# Nanobody design review: a Xanthomonas sacchari phosphopantetheine-binding protein

The target is a phosphopantetheine-binding protein from Xanthomonas sacchari.

Target sequence: PANAVEQALLEIWTALLKREDLAVSDNFFQKGGHSLLATRLASQIRRRFEVDFTLKSLFELPSIEEQACMIAITKEPGKQLATEQENTMEEFDV

Starting nanobody sequence: QVQLVESGGGLVQAEGSLRLSCLVSGDSFSRRTLGWYRQAPGKQREFVARIIADVKITYADSVRGRFTISKDNSKKTLYLQMGSLQPEDTAVYYCRLSSAIDYWGQGTQVTVSS

All structures and binding effects described here are predicted by computation, and none is measured in a laboratory.

## CDR1 and CDR3 around target E60 and E66

Step 1 changes D to K at position 27 of the binder, in CDR1 (numbering is sequential along each chain). D27 lies near the like charge of target E60. Predicted binding is reduced, so the starting sequence remains the working design. K27 finds no lasting partner, the pose shifts, and binder S98 and S99 lose hydrogen bonds to target E66 and F59. Those losses may outweigh any relief of repulsion.

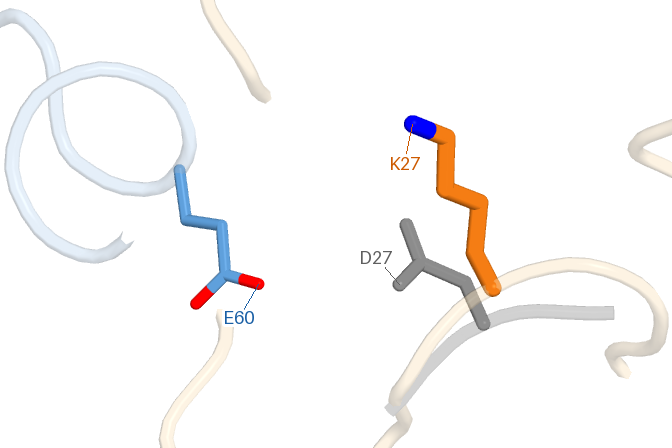
D to K at position 27 beside target E60, with the old side chain gray, the new one orange and target residues blue. Each close-up shows one of several predicted models, with close polar atoms joined by dashes; some don't hold up in repeat predictions, and the text doesn't count them.

Step 2 changes S to P at position 98, in CDR3, where serine hydrogen-bonds to target E66. The mutation is computed to be unfavorable. Proline only grazes target E60 and E66, and binder S99 loses its bond to the target F59 backbone. Proline lacks a hydroxyl and restricts the backbone, and either could matter.

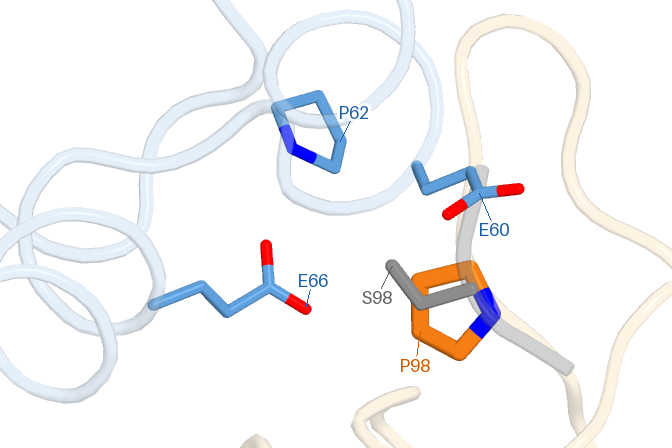
S to P at position 98, with target E60, P62 and E66.

Step 3 changes S to H at position 99. This serine hydrogen-bonds to the backbone of target F59 and, through its own backbone, to target N27. Predicted binding is improved, and H99 enters the working design. In a shifted pose, histidine rests against target F59 and E60, while binder R31 reaches target I73. The ring's broad surface probably more than repays the lost hydrogen bonds.

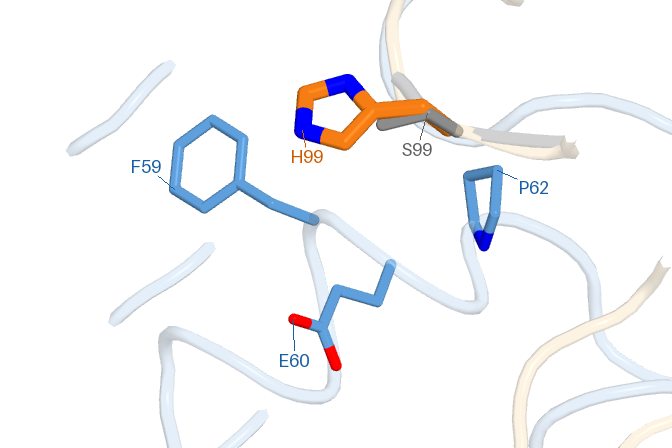
S to H at position 99, with target F59, E60 and P62.

## The loops along target F59 to I73

Step 4 combines V to F at position 55, K to D at position 56 and H to V at position 99. In CDR2, V55 sits against target C69 and I73 and K56 brushes target C69 and N87, while in CDR3, H99 covers target F59 and E60. The variant is far inferior by the score and is dropped. No reliable pose emerges, so neither new contacts nor individual blame can be assigned.

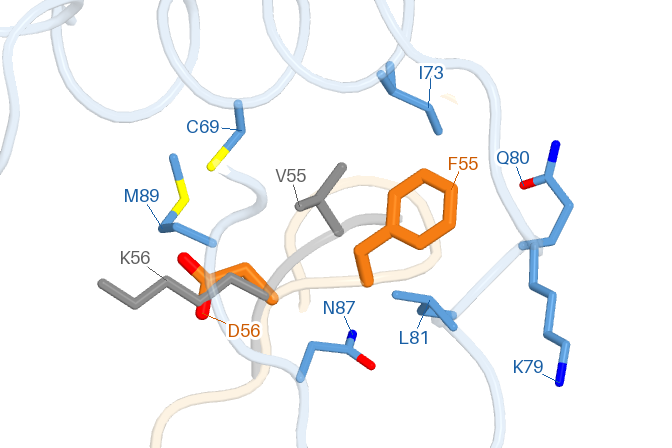
V to F at position 55 and K to D at position 56, laid onto the earlier design's pose near target C69, I73, L81 and N87.

Step 5 changes A to V at position 53, a CDR2 residue in marginal contact with target L61, E66 and C69. This is predicted to be beneficial and is carried forward. Valine nestles against target E66, C69 and M70, and its extra methyl groups likely fill space that alanine leaves open. As the pose adjusts, binder I52 gains contact with target E65, and binder R31 leaves target I73.

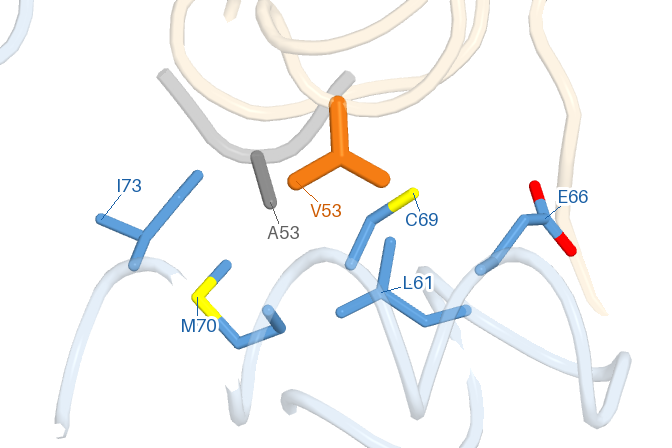
A to V at position 53, among target L61, E66, C69, M70 and I73.

Step 6 combines R to W at position 31, D to T at position 54 and H to N at position 99. Beforehand, R31 lies against target M70, D54 has no consistent partner, and H99 meets target F59 and E60. The variant is expected to be a much weaker binder and is set aside. Its placement is too uncertain to explain the result, though it shares the loss of H99 with step 4.

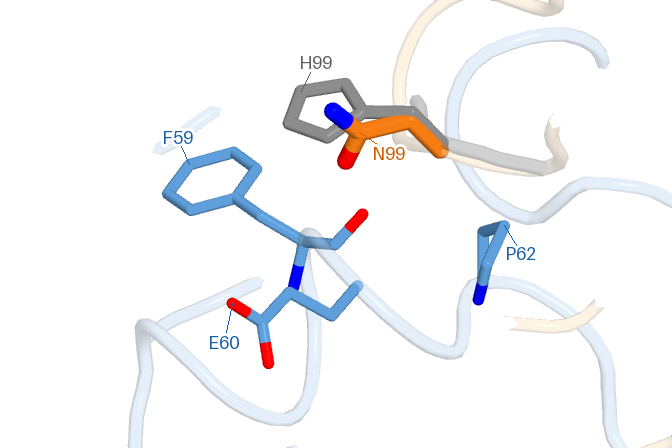
H to N at position 99, with target F59, E60 and P62.

Step 7 changes only H to T at position 99, replacing the ring that lies on target F59 and E60. Predicted binding is greatly reduced, so H99 stays. Threonine retains only the E60 contact. The pose moves, taking binder D27 away from target E60 and breaking the bond from binder S98 to target E66. Together with step 3, this suggests that small side chains cannot span the patch as histidine does.

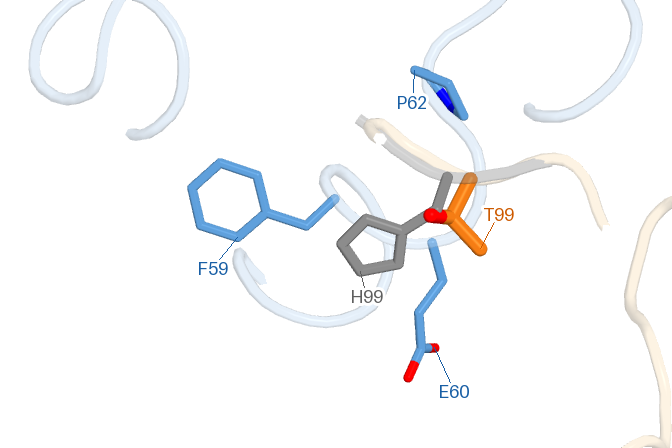
H to T at position 99, with target F59, E60 and P62.

Step 8 changes R to K at position 32, in CDR1, where arginine lies along target E60 and forms a salt bridge with it. The mutation is predicted to be strongly deleterious and is not kept. Lysine preserves both interactions, and in the shifted pose binder H99 gains a backbone hydrogen bond to target N27. The contacts do not explain the loss, but positive charge alone appears insufficient.

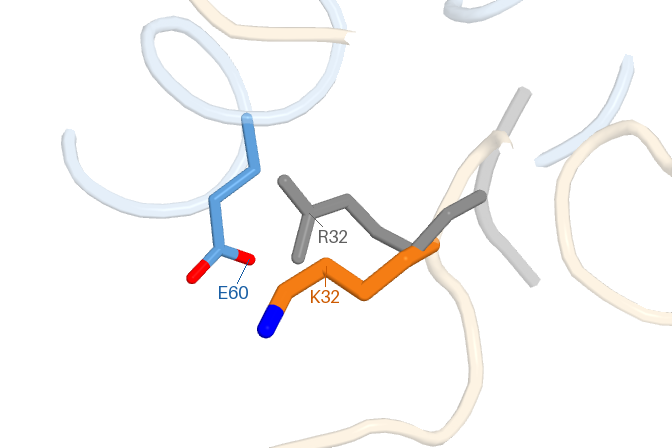
R to K at position 32, beside target E60.

## CDR2 and CDR3 near target E6, F29 and E65

Step 9 makes three CDR2 mutations: K to R at position 56, T to N at position 58 and Y to S at position 59. K56 skims target E65 and D93, and the other two have no stable contacts. The combination is computed to be favorable, and all three join the working design.

R56 forms a salt bridge with target E6, S59 meets target V94, and N58 stays unengaged. The pose shifts so that binder R31, D54 and I57 reach target I73, Q80 and L81, respectively, while binder I52 leaves target E65. The broader interface plausibly helps, but this step cannot apportion credit.

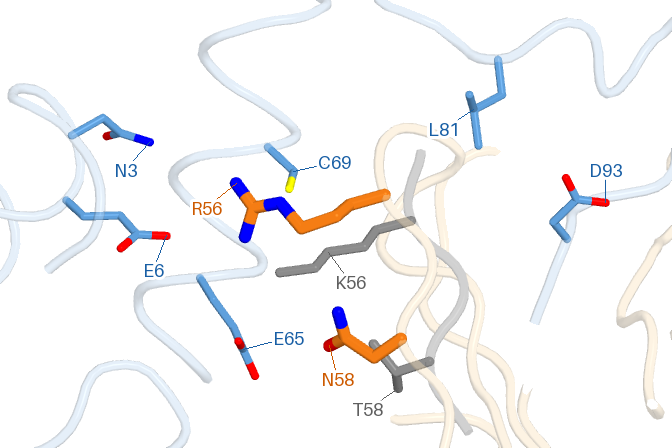
K to R at position 56 and T to N at position 58, with target residues including E6, E65, L81 and D93.

Step 10 changes A to G at position 100, in CDR3. Alanine tucks against target F29 and F59, and its backbone hydrogen-bonds to target N27 and F59. Predicted binding is sharply reduced, and the mutation is discarded. No dependable pose is found. Removing the methyl group may both empty the aromatic contact and loosen the loop.

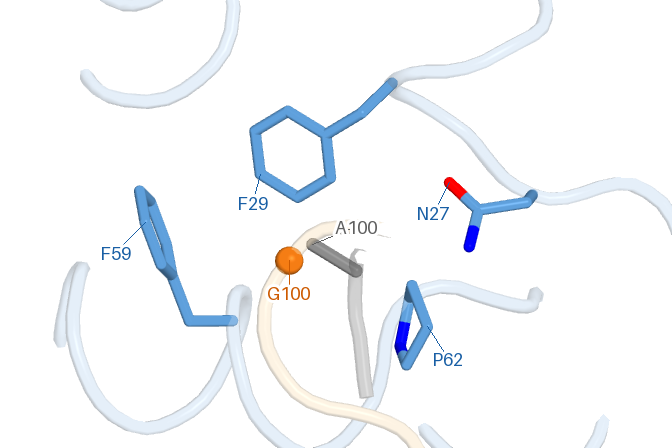
A to G at position 100, with target N27, F29, F59 and P62.

Step 11 changes A to I at position 100, again replacing the methyl group beside target F29 and F59. The variant is inferior by the score, though less so than with glycine, and A100 stays. Isoleucine keeps the local contacts, but binder R31 and D54 lose their interactions with target Q80. The site seems to need a nonpolar group, with extra bulk perhaps disturbing the fit elsewhere.

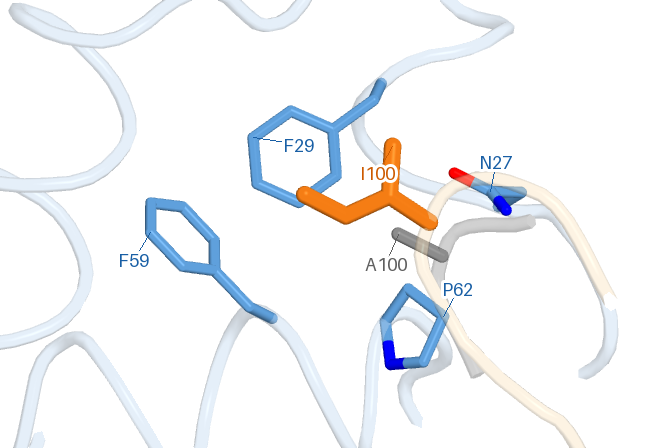
A to I at position 100, with target N27, F29, F59 and P62.

Step 12 changes R to N at position 56, the salt-bridge partner of target E6. A weaker binder is expected, so R56 is retained. Short, neutral asparagine loses the bridge and only brushes target C69 and L81. Since the earlier lysine also lacks this bridge, arginine's reach probably matters along with its charge.

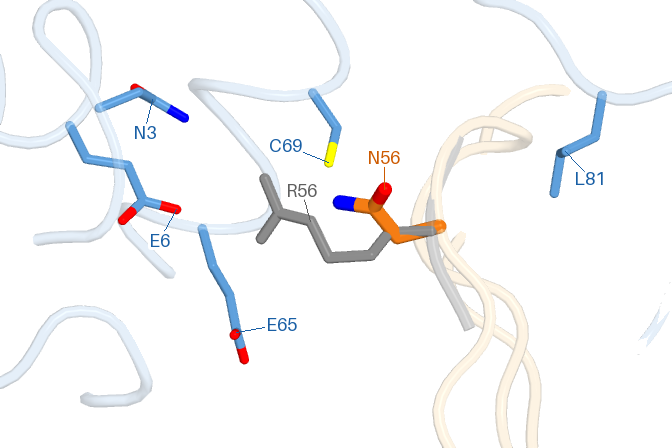
R to N at position 56, with target N3, E6, E65, C69 and L81.

Step 13 changes R to G at position 50, where CDR2 makes a salt bridge with target E65. This is computed to be highly unfavorable, and R50 stays. The variant cannot be placed with confidence. Losing the charge pair is a likely cause, although glycine could also destabilize the base of the loop.

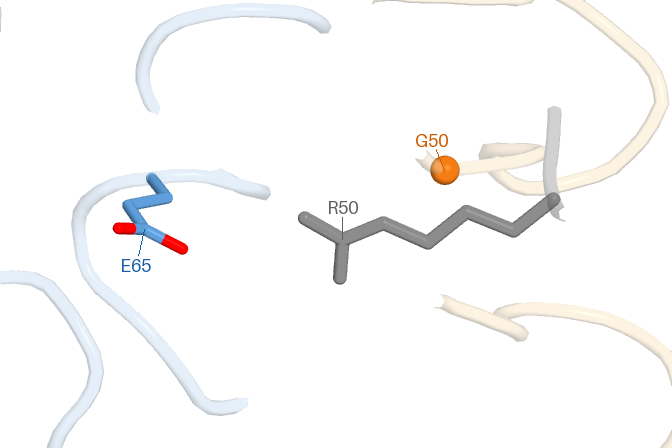
R to G at position 50, beside target E65.

## Contacts with target E60, E66 and Q80

Step 14 combines R to K at position 32, S to N at position 59 and S to F at position 98. R32 pairs with target E60, S59 touches target V94, and S98 hydrogen-bonds to target E66. The set is predicted to be strongly deleterious and is dropped.

K32 keeps the salt bridge, N59 disengages, and F98 only grazes target E60 and E66. In the altered pose, binder I57 gains target M89, but binder R31 loses target I73 and Q80, and binder D54 no longer rests on Q80. Step 8 makes K32 a suspect without clearing the others.

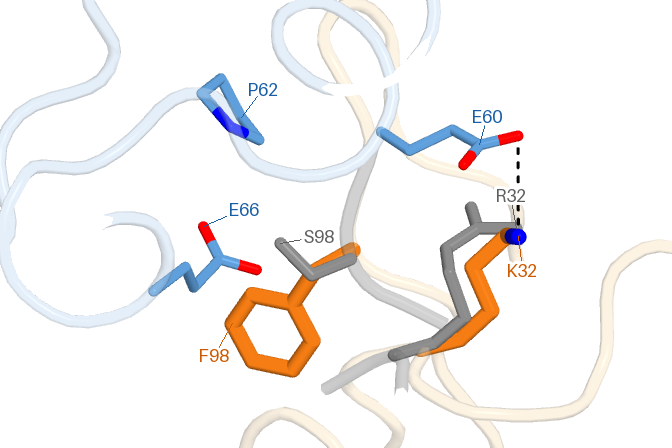
R to K at position 32 and S to F at position 98, with target E60, P62 and E66.

Step 15 changes D to E at position 54. The aspartate rests on target Q80 and shares a backbone hydrogen bond with target L81. Predicted binding is essentially unchanged, and the working design keeps D54. Glutamate preserves the backbone bond and hydrogen-bonds to Q80, while binder R31 loses target I73 and Q80. Gain and loss may roughly cancel.

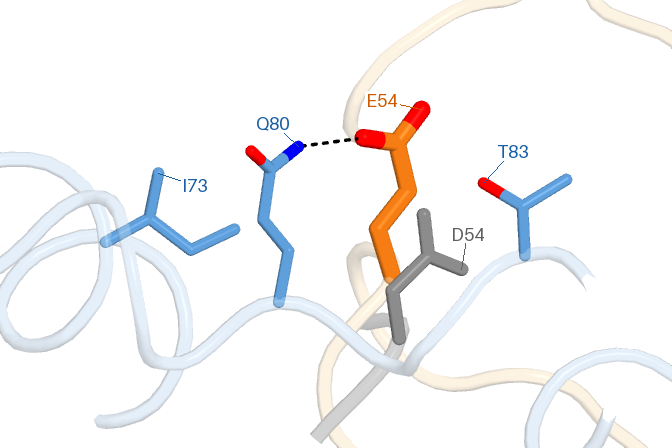
D to E at position 54, with target I73, Q80 and T83.

Step 16 changes S to M at position 98, replacing the hydrogen-bond partner of target E66. The variant is expected to be a far weaker binder and is not adopted. Methionine lies against target P62 and E66, binder H99 gains a backbone bond to target N27, and binder R31 loses target I73. Like proline and phenylalanine, methionine cannot replace serine's hydrogen bond, which suggests that a small donor suits this site.

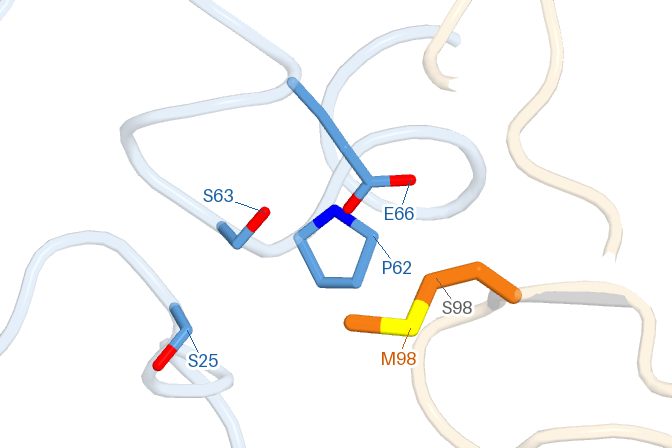
S to M at position 98, with target S25, P62, S63 and E66.

Step 17 changes R to Q at position 31, where arginine lies across target M70 and I73 and hydrogen-bonds to target Q80. The mutation is predicted to be about neutral, and R31 remains. Glutamine reproduces these contacts, so a long side chain with a polar tip appears sufficient without the charge.

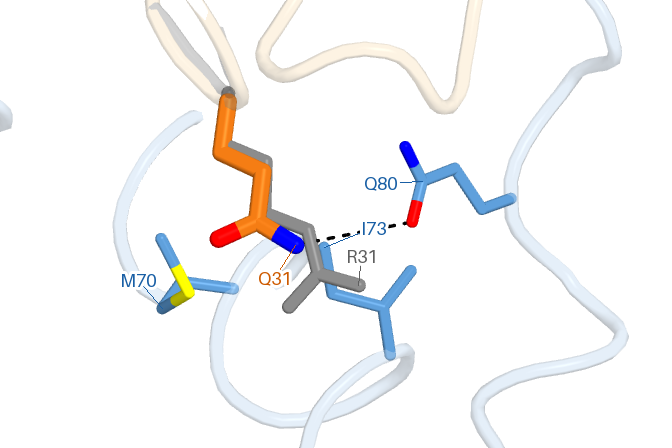
R to Q at position 31, with target M70, I73 and Q80.

## The whole interface

The best design overall is the working design from step 9, which is far superior to the start by the score. It carries V53, R56, N58, S59 and H99.

Final sequence: QVQLVESGGGLVQAEGSLRLSCLVSGDSFSRRTLGWYRQAPGKQREFVARIIVDVRINSADSVRGRFTISKDNSKKTLYLQMGSLQPEDTAVYYCRLSHAIDYWGQGTQVTVSS

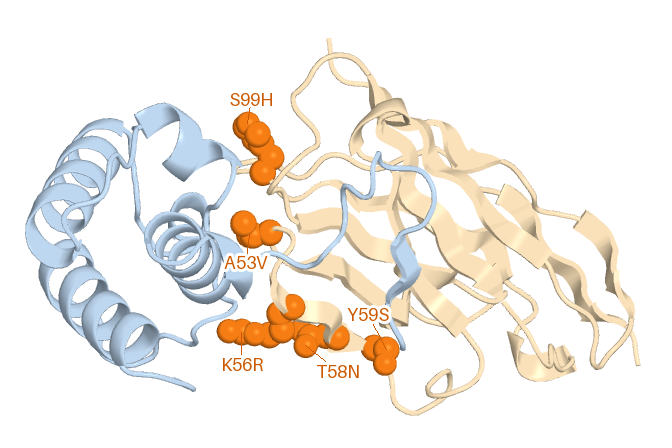
The final complex, with the target pale blue, the binder pale orange and the side chains that differ from the start as orange spheres.

The predictions favor a binder that meets the target's glutamates with arginines: R32 for target E60, R50 for target E65 and R56 for target E6. They also favor serine at binder position 98 to hydrogen-bond with target E66. Beside these polar contacts, size appears to matter. The preferred residues are valine at 53 against target C69 and M70, histidine at 99 across target F59 and E60, and alanine at 100 against target F29 and F59.

In the final model, binder framework residues G65, F67 and I69 also form backbone hydrogen bonds with the target's tail at F92 and V94, though no step tests them. Binder position 31 tolerates glutamine and position 54 tolerates glutamate, while the separate value of N58 and S59 is unknown.

The predictions argue against lysine at binder position 27 or 32, glycine at 50 or 100, asparagine at 56, proline or large nonpolar residues at 98, serine or threonine at 99, and isoleucine at 100. On this acidic surface, they favor positive charge where the side chain also has the shape and reach to suit its partner.